The site on this bacterial XRE family transcriptional regulator posed a problem of mixed chemistry. Acidic and basic side chains lay close together on its helices, among small hydroxyl groups, aromatic rings and a stretch of loop, and an antibody Fv had to accommodate them all. Every structure and binding effect described here was predicted by computation, and none was measured in an experiment.

Target: MANILGEKIRKLRKEKGLTLDKLADLTGSSKSYIWELENKNPPRPSAEKLAKIAEQLETTIEFLLDEGDELSQEDAADARFYRQYRKMDSATKAKVRQIIKLWDEDT

Starting Fv: VH: QVQLVQSGAEVKKPGASVKVSCKASGYTFTYYYIHWVRQAPGQGLEWMGRIYPGDGDTKYAPRLQDRVTMTRDTSTSTVYMELSSLRSEDTAVYYCARWDSTEEDYWGQGTTVTVSS VL: DVVMTQSPLSLPVTLGQPASISCKSSQSLRDDYGFSNLNWFQQRPGQSPRRLIYWASNRDSGVPDRFSGSGSGTDFTLKISRVEAEDVGVYYCMQDLQEPYTFGQGTRLEIK

Modelled complex:
Amino acid sequence: MANILGEKIRKLRKEKGLTLDKLADLTGSSKSYIWELENKNPPRPSAEKLAKIAEQLETTIEFLLDEGDELSQEDAADARFYRQYRKMDSATKAKVRQIIKLWDEDT
Amino acid sequence: QVQLVQSGAEVKKPGASVKVSCKASGYTFTYYYIHWVRQAPGQGLEWMGRIYPGDGDTKYAPRLQDRVTMTRDTSTSTVYMELSSLRSEDTAVYYCARWDSTEEDYWGQGTTVTVSS
Amino acid sequence: DVVMTQSPLSLPVTLGQPASISCKSSQSLRDDYGFSNLNWFQQRPGQSPRRLIYWASNRDSGVPDRFSGSGSGTDFTLKISRVEAEDVGVYYCMQDLQEPYTFGQGTRLEIK
């Protein structure tokens, strides 16, 4: 039941003064999706949804996906990718998110 | 002890406007949607719209959107619902309510608005 | 708008007996994750409404467990396992899948 992502989202949402319904509205998500993400251990969110959530919570995808002090080698590669992503301008970030969306939909 | 306290009863003539207040206490005012729901005498409930006090964002039922305006004053933790161009069918009890999908709802005591010629 | 239709509109019940209220929607209330966006409200005589059930079957905090909701999609039921005197009032179903949110006509529960 370790839902580190969901716990971070809930904590940040409450710190920003957003109800579950308001976050769903701001991210174009259903209320049940946000609830499930915060309270269950669901499959990883789509890149598009995660980016929207991070934007509204004024945080980064890297912080949301960071699960602790020690990272696996795969997690370190993910962290490196997200650091590069953060340096991108808005137009480039949008292109990257589109590419990830296409791959998620194919799998 | 969440409370929503509404302004008192109003009697209006057709064509006038009414502005009902709803003062919130016991929670962080800016964090929750406030919905407005009305109930005509002997009738069911009708959702009128909602406002998010944190940013003032509103959504109104299409049947009413030309006549209803919802506002808030964060310094007094108060939301307002104004209904213009009143008709006799607008006679109802008007409720404000704080609700969210998974959190307990809280309702004001209701404000009776009577529209009569 | 999504039309919500309740039956019966009047429900006389003997104290201690079960009660059942039906609600049907004009279109599915199921969202992309399978949750039915259906709520049940109670309005006791002379009082403001109070929500009992959200997402078809989840009781709000402080709602007695004799109240239960079931159903999905377009057909929903509120059950009271043993009616008590305090249960007198009008019960409304309401959908919050899409705006405008819409209520059923109400079911008046009375003790006979």

Residues are numbered sequentially along each chain, not by an antibody convention. In the starting model, VH covered target G17, T19, D21 and K22, while VL faced target K31, S32, Y33 and W35. Each mutant was built on the running best and compared with it.

The first change was VL Y33N, in CDR-L1, where the tyrosine had rested against target Y33. Predicted binding was greatly improved, and the mutant became the running best. The asparagine still touched target Y33 and added hydrogen bonds to target E36 and to the backbone and side chain of S32. Next door, VL D32 gained a hydrogen bond to target S30. A compact amide probably suited this polar patch better than a bulky ring.

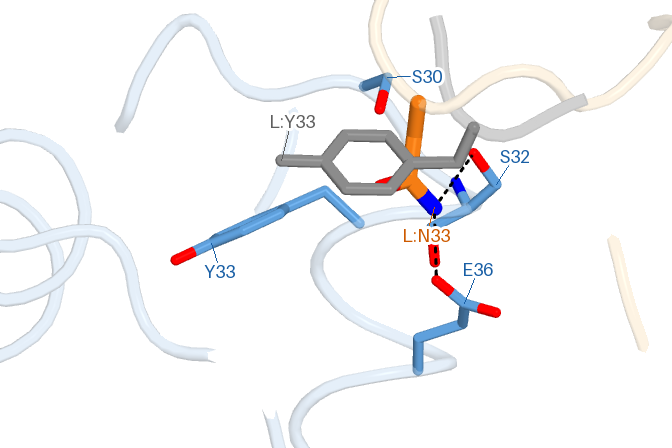
VL Y33N near target S30, S32, Y33 and E36, with the old side chain gray, the new one orange and the target residues blue. Only one of the repeated predictions is pictured each time, with dashes for its possible hydrogen bonds; the discussion ignores those that don't recur across predictions.

VH D100I replaced a CDR-H3 aspartate that hydrogen-bonded to target T19 and the backbone of D21, despite lying near the like charge of D21. Predicted binding was reduced. Isoleucine touched only target D21, and VH S101 lost contact with target K31. The hydrogen bonds had apparently been worth more than relief from the repulsion.

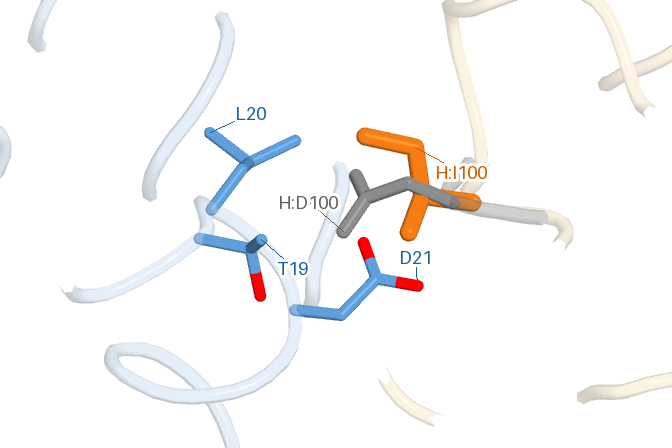
VH D100I beside target T19, L20 and D21.

VH Y31S + VH D100E changed the same aspartate along with a CDR-H1 tyrosine that lay against target G17. The pair improved predicted binding, and both were carried forward. The serine hydrogen-bonded to the backbone of target G17. The glutamate kept the bond to target T19 and stayed near D21, though its bond to the D21 backbone was lost, as was that from the VL D96 backbone to target K31. The new serine bond may have helped, but neither change was tested alone.

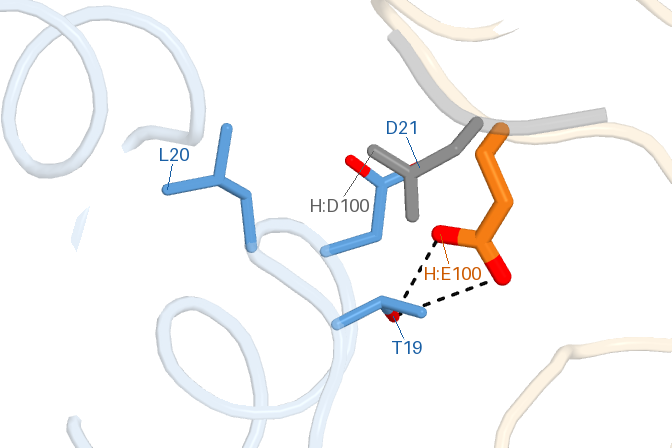
VH D100E with target T19, L20 and D21.

In CDR-H2, VH Y52K + VH D57E altered a tyrosine that touched target K22 and hydrogen-bonded to the G17 backbone, plus an aspartate near target D25. Predicted binding was sharply reduced. The lysine formed a salt bridge with target D25, while the glutamate found no lasting partner. VH D55 lost its salt bridge to target K22, and VH Y33 its contact with target D21. Trading a ring for a positive charge beside target K22 was a plausible cause, although the two changes could not be separated.

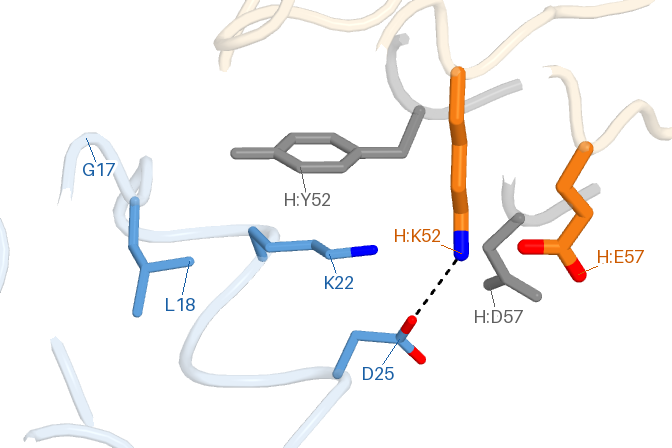
VH Y52K + VH D57E among target G17, L18, K22 and D25.

VL F35K + VL W55D exchanged two aromatics for charged residues. The CDR-L1 phenylalanine had touched target S32, W35 and E36, and the CDR-L2 tryptophan target K31, S32 and W35. The result was a large reduction in predicted binding. The lysine reached only target S32, and the aspartate made no persistent contact. The joint loss of aromatic cover over target W35 likely outweighed a salt bridge gained between VH D57 and target K22.

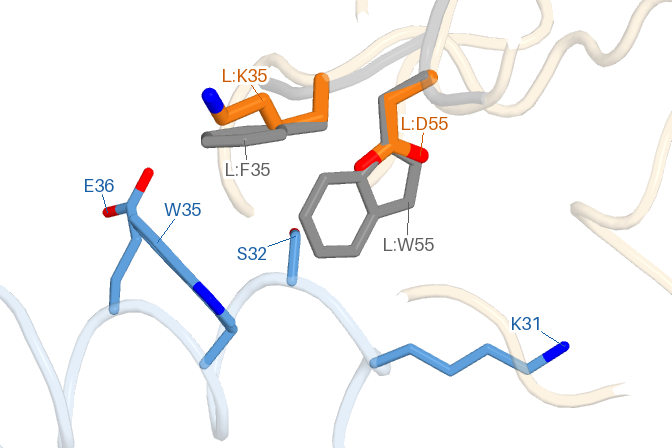
VL F35K + VL W55D facing target K31, S32, W35 and E36.

VH D55E lengthened the CDR-H2 acid that paired with target K22. Predicted binding was essentially unchanged, so the aspartate stayed. Glutamate kept the salt bridge, VH D57 also paired with target K22, and VH E100 bonded to the target D21 backbone. The flexible lysine could presumably meet an acid of either length.

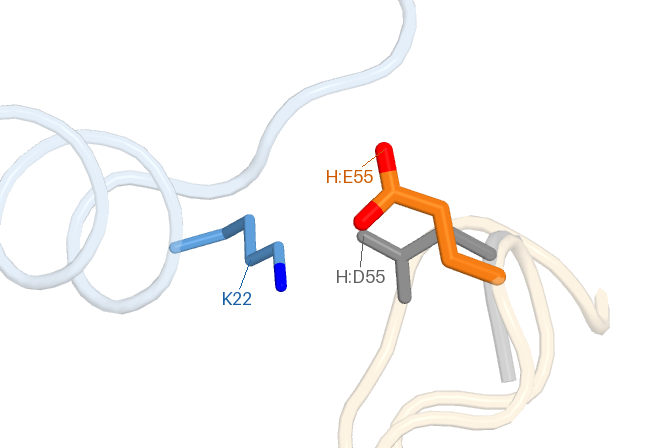
VH D55E next to target K22.

VH R50K swapped bases at a CDR-H2 position that formed a salt bridge with target D25. This left predicted binding about the same and was not kept. Lysine preserved the bridge, which suggested that either base could serve. Added bonds from VH D57 to target K22 and from the VL D96 backbone to target K31 brought no evident benefit.

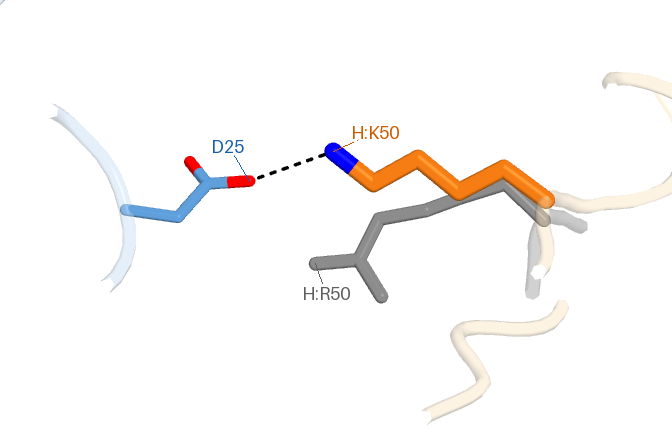
VH R50K opposite target D25.

VL D31N neutralized a CDR-L1 aspartate that touched target S30 and hydrogen-bonded to S32. Predicted binding was reduced. Asparagine made the same contacts and VL N33 gained one with target E36, but VL D32 lost its hydrogen bond to target S30. That indirect loss or the missing charge may have mattered, as the residue's own contacts offered no explanation.

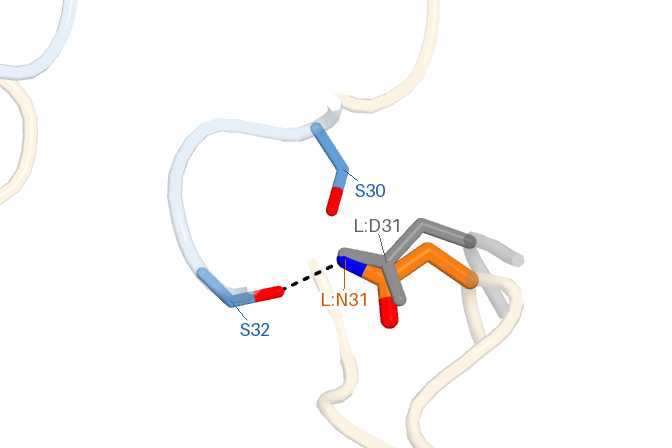
VL D31N alongside target S30 and S32.

VL F35N put an amide in place of the ring that lay across target S32, W35 and E36. The mutant showed reduced predicted binding. Asparagine hydrogen-bonded to target S32 but reached neither W35 nor E36, so the polar bond seemed a poor exchange for the ring's broad surface.

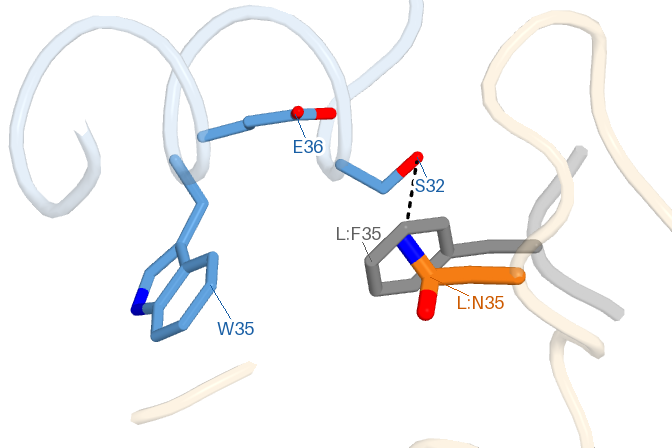
VL F35N with target S32, W35 and E36.

VL D31Q placed a longer amide where the aspartate met target S30 and S32. Predicted binding was greatly reduced. Glutamine still touched target S30 but no longer bonded to S32. VL D32 lost its bond to target S30, and VL N33 lost both its bond to the target S32 backbone and its contact with target Y33. The extra length probably unsettled the surrounding CDR-L1 network, making this costlier than asparagine.

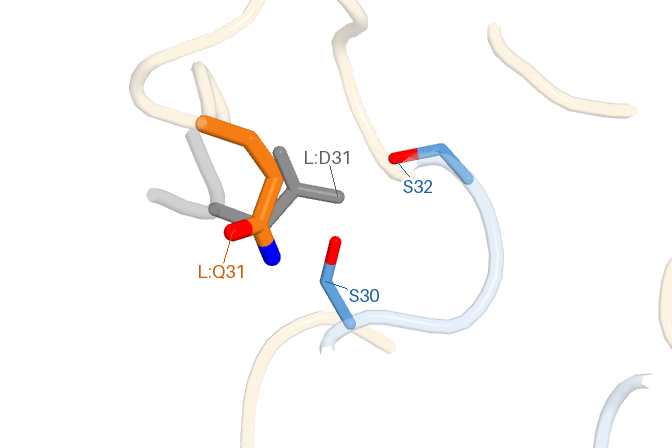
VL D31Q near target S30 and S32.

VL F35Y added a hydroxyl to the ring contacting target S32, W35 and E36. Predicted binding was effectively unchanged, and phenylalanine was retained. Tyrosine hydrogen-bonded to target E36 but gave up contact with W35, while VL N33 lost its bond to the target S32 backbone. Gains and losses appeared to cancel.

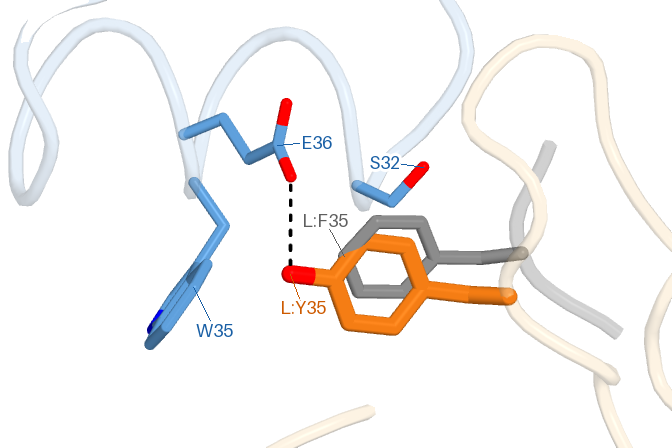
VL F35Y beside target S32, W35 and E36.

VH Y52W enlarged the CDR-H2 ring that leaned on target K22 and bonded to the G17 backbone. Predicted binding was improved, making this the running best. Tryptophan gave up that hydrogen bond but spread over target L18, T19 and K22, and the VL D96 backbone regained its bond to target K31. The wider contact surface was the likely benefit.

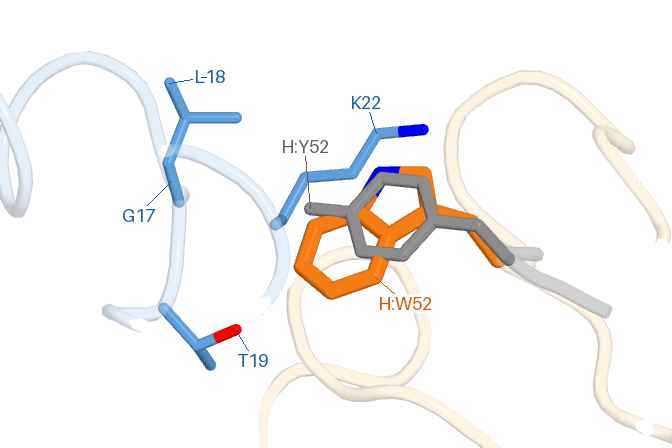
VH Y52W among target G17, L18, T19 and K22.

VH Y33V shortened a CDR-H1 residue that lay against target D21 and K22. This reduced predicted binding. Valine made no stable contact, VH R50 lost its salt bridge to target D25, VH S31 fitted less closely against target G17, and VH W52 traded target L18 for D21. The tyrosine may therefore have positioned its neighbours as well as touching the target.

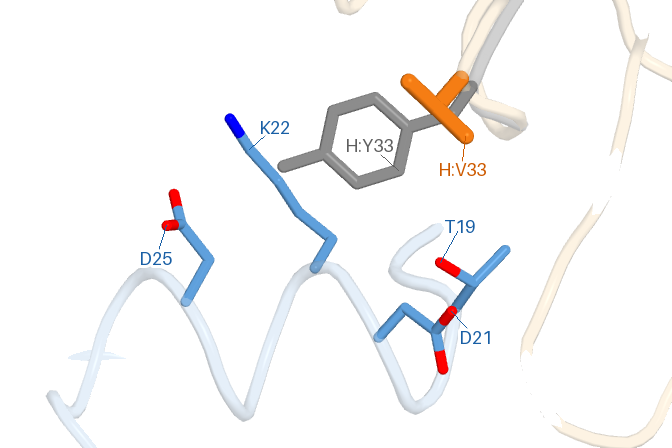
VH Y33V facing target T19, D21, K22 and D25.

VH D57Q removed a CDR-H2 negative charge that sat near target D25. With predicted binding about the same, the running best stood. Glutamine only grazed target K22, and the repulsion it relieved had presumably been mild.

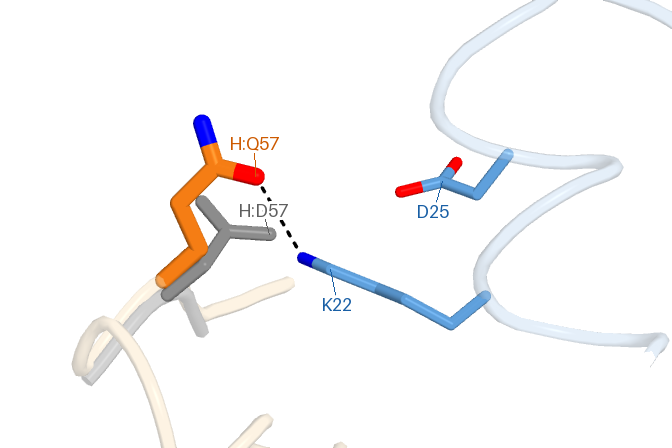
VH D57Q near target K22 and D25.

VH Y32I + VH D55Q changed a CDR-H1 tyrosine touching target T19 and the aspartate paired with target K22. Predicted binding was reduced. Isoleucine kept the T19 contact, while glutamine disengaged from the target. VH D57 took over the salt bridge to target K22, and VH Y33 bonded to target D25. Given that compensation, the contacts did not clearly explain the decline, and either change could have contributed.

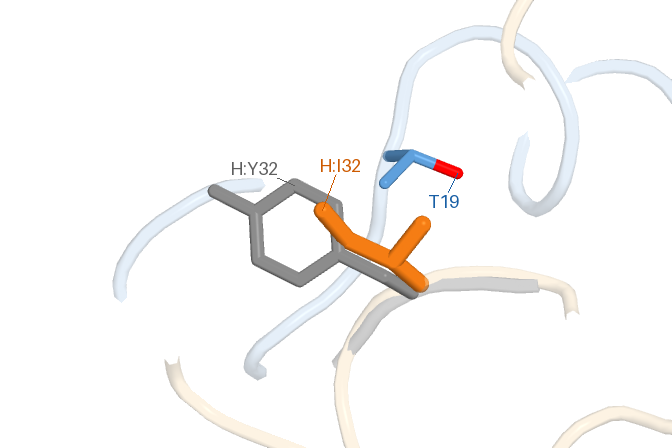
VH Y32I next to target T19.

VH R50Y replaced the arginine bridging to target D25 with a neutral ring. There was no appreciable change in predicted binding, and arginine remained. Tyrosine made only glancing contact with target D25, and the VL D96 backbone lost its bond to target K31. The salt bridge thus seemed dispensable.

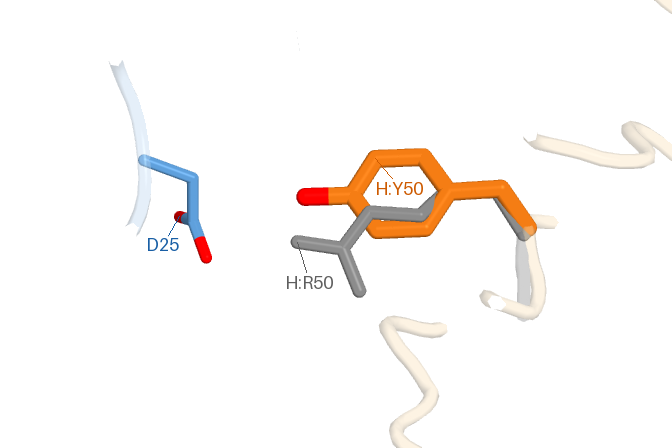
VH R50Y opposite target D25.

VH D55K reversed the charge of the aspartate paired with target K22. Predicted binding was roughly unchanged, and the change was not adopted. The new lysine had no consistent partner, and contacts from VH S31 to target G17 and from VH W52 to target T19 loosened. VH D57 paired with target K22 and VH Y33 bonded to target D25, which may have compensated.

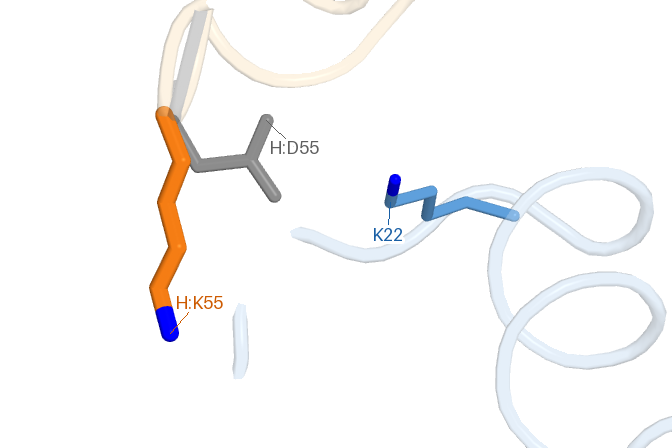
VH D55K with target K22.

VH S101T added a methyl group to a CDR-H3 serine that bonded to target D21 through both backbone and side chain. Predicted binding stayed about level, so serine was kept. Threonine preserved those bonds and added one to target K31, while VH T102 touched target L20. Why the extra contacts brought no gain was unclear.

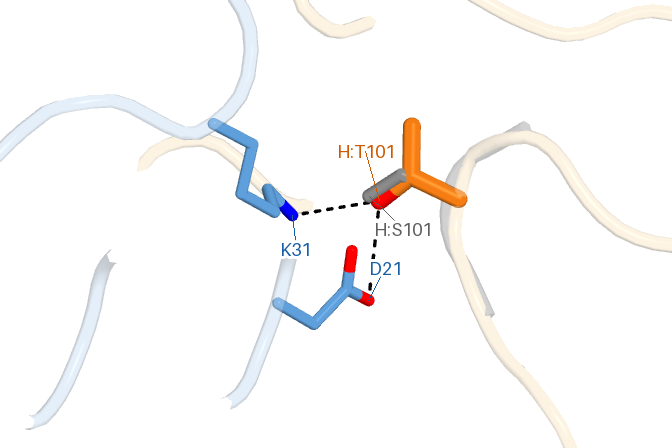
VH S101T beside target D21 and K31.

The best design overall carried VL Y33N + VH Y31S + VH D100E + VH Y52W. Its predicted binding was greatly improved over the start, and its interface was modelled with confidence.

Final Fv: VH: QVQLVQSGAEVKKPGASVKVSCKASGYTFTSYYIHWVRQAPGQGLEWMGRIWPGDGDTKYAPRLQDRVTMTRDTSTSTVYMELSSLRSEDTAVYYCARWESTEEDYWGQGTTVTVSS VL: DVVMTQSPLSLPVTLGQPASISCKSSQSLRDDNGFSNLNWFQQRPGQSPRRLIYWASNRDSGVPDRFSGSGSGTDFTLKISRVEAEDVGVYYCMQDLQEPYTFGQGTRLEIK

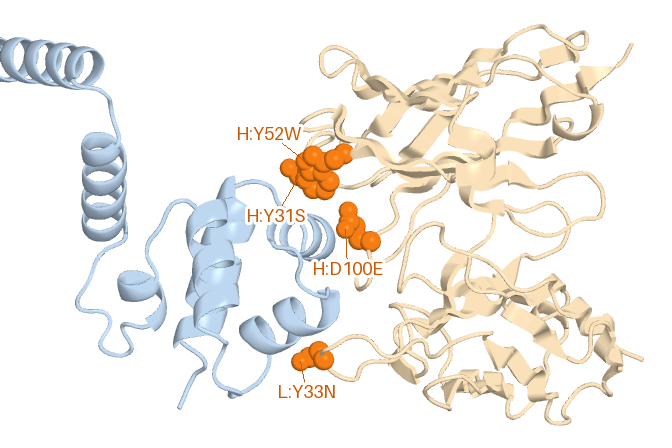
The whole final complex, with the target pale blue, the Fv pale orange and the side chains that differ from the start shown as orange spheres.

On the VL side, the predictions favored short polar residues against target S30, S32 and E36, namely aspartate at VL 31 and asparagine at VL 33. Beside them they favored a ring at VL 35, either phenylalanine or tyrosine, and probably tryptophan at VL 55, which was changed only in a pair. VL D96 and VL Y101 held target K31, and VL D32 paired with target K49, but none of these was varied.

On the VH side, the predictions favored tyrosine at VH 33 and tryptophan at VH 52 around target K22, and an acid at VH 100 able to hydrogen-bond to target T19, with glutamate there and serine at VH 31 preferred as a pair. VH 50, 55 and 57 tolerated single changes, so charge matching in CDR-H2 appeared to offer little, and VH 101 accepted serine or threonine. The changes to avoid were an amide at VL 31, especially a long one, a hydrophobic residue such as isoleucine at VH 100, and small or charged replacements for the rings that covered target K22 and W35.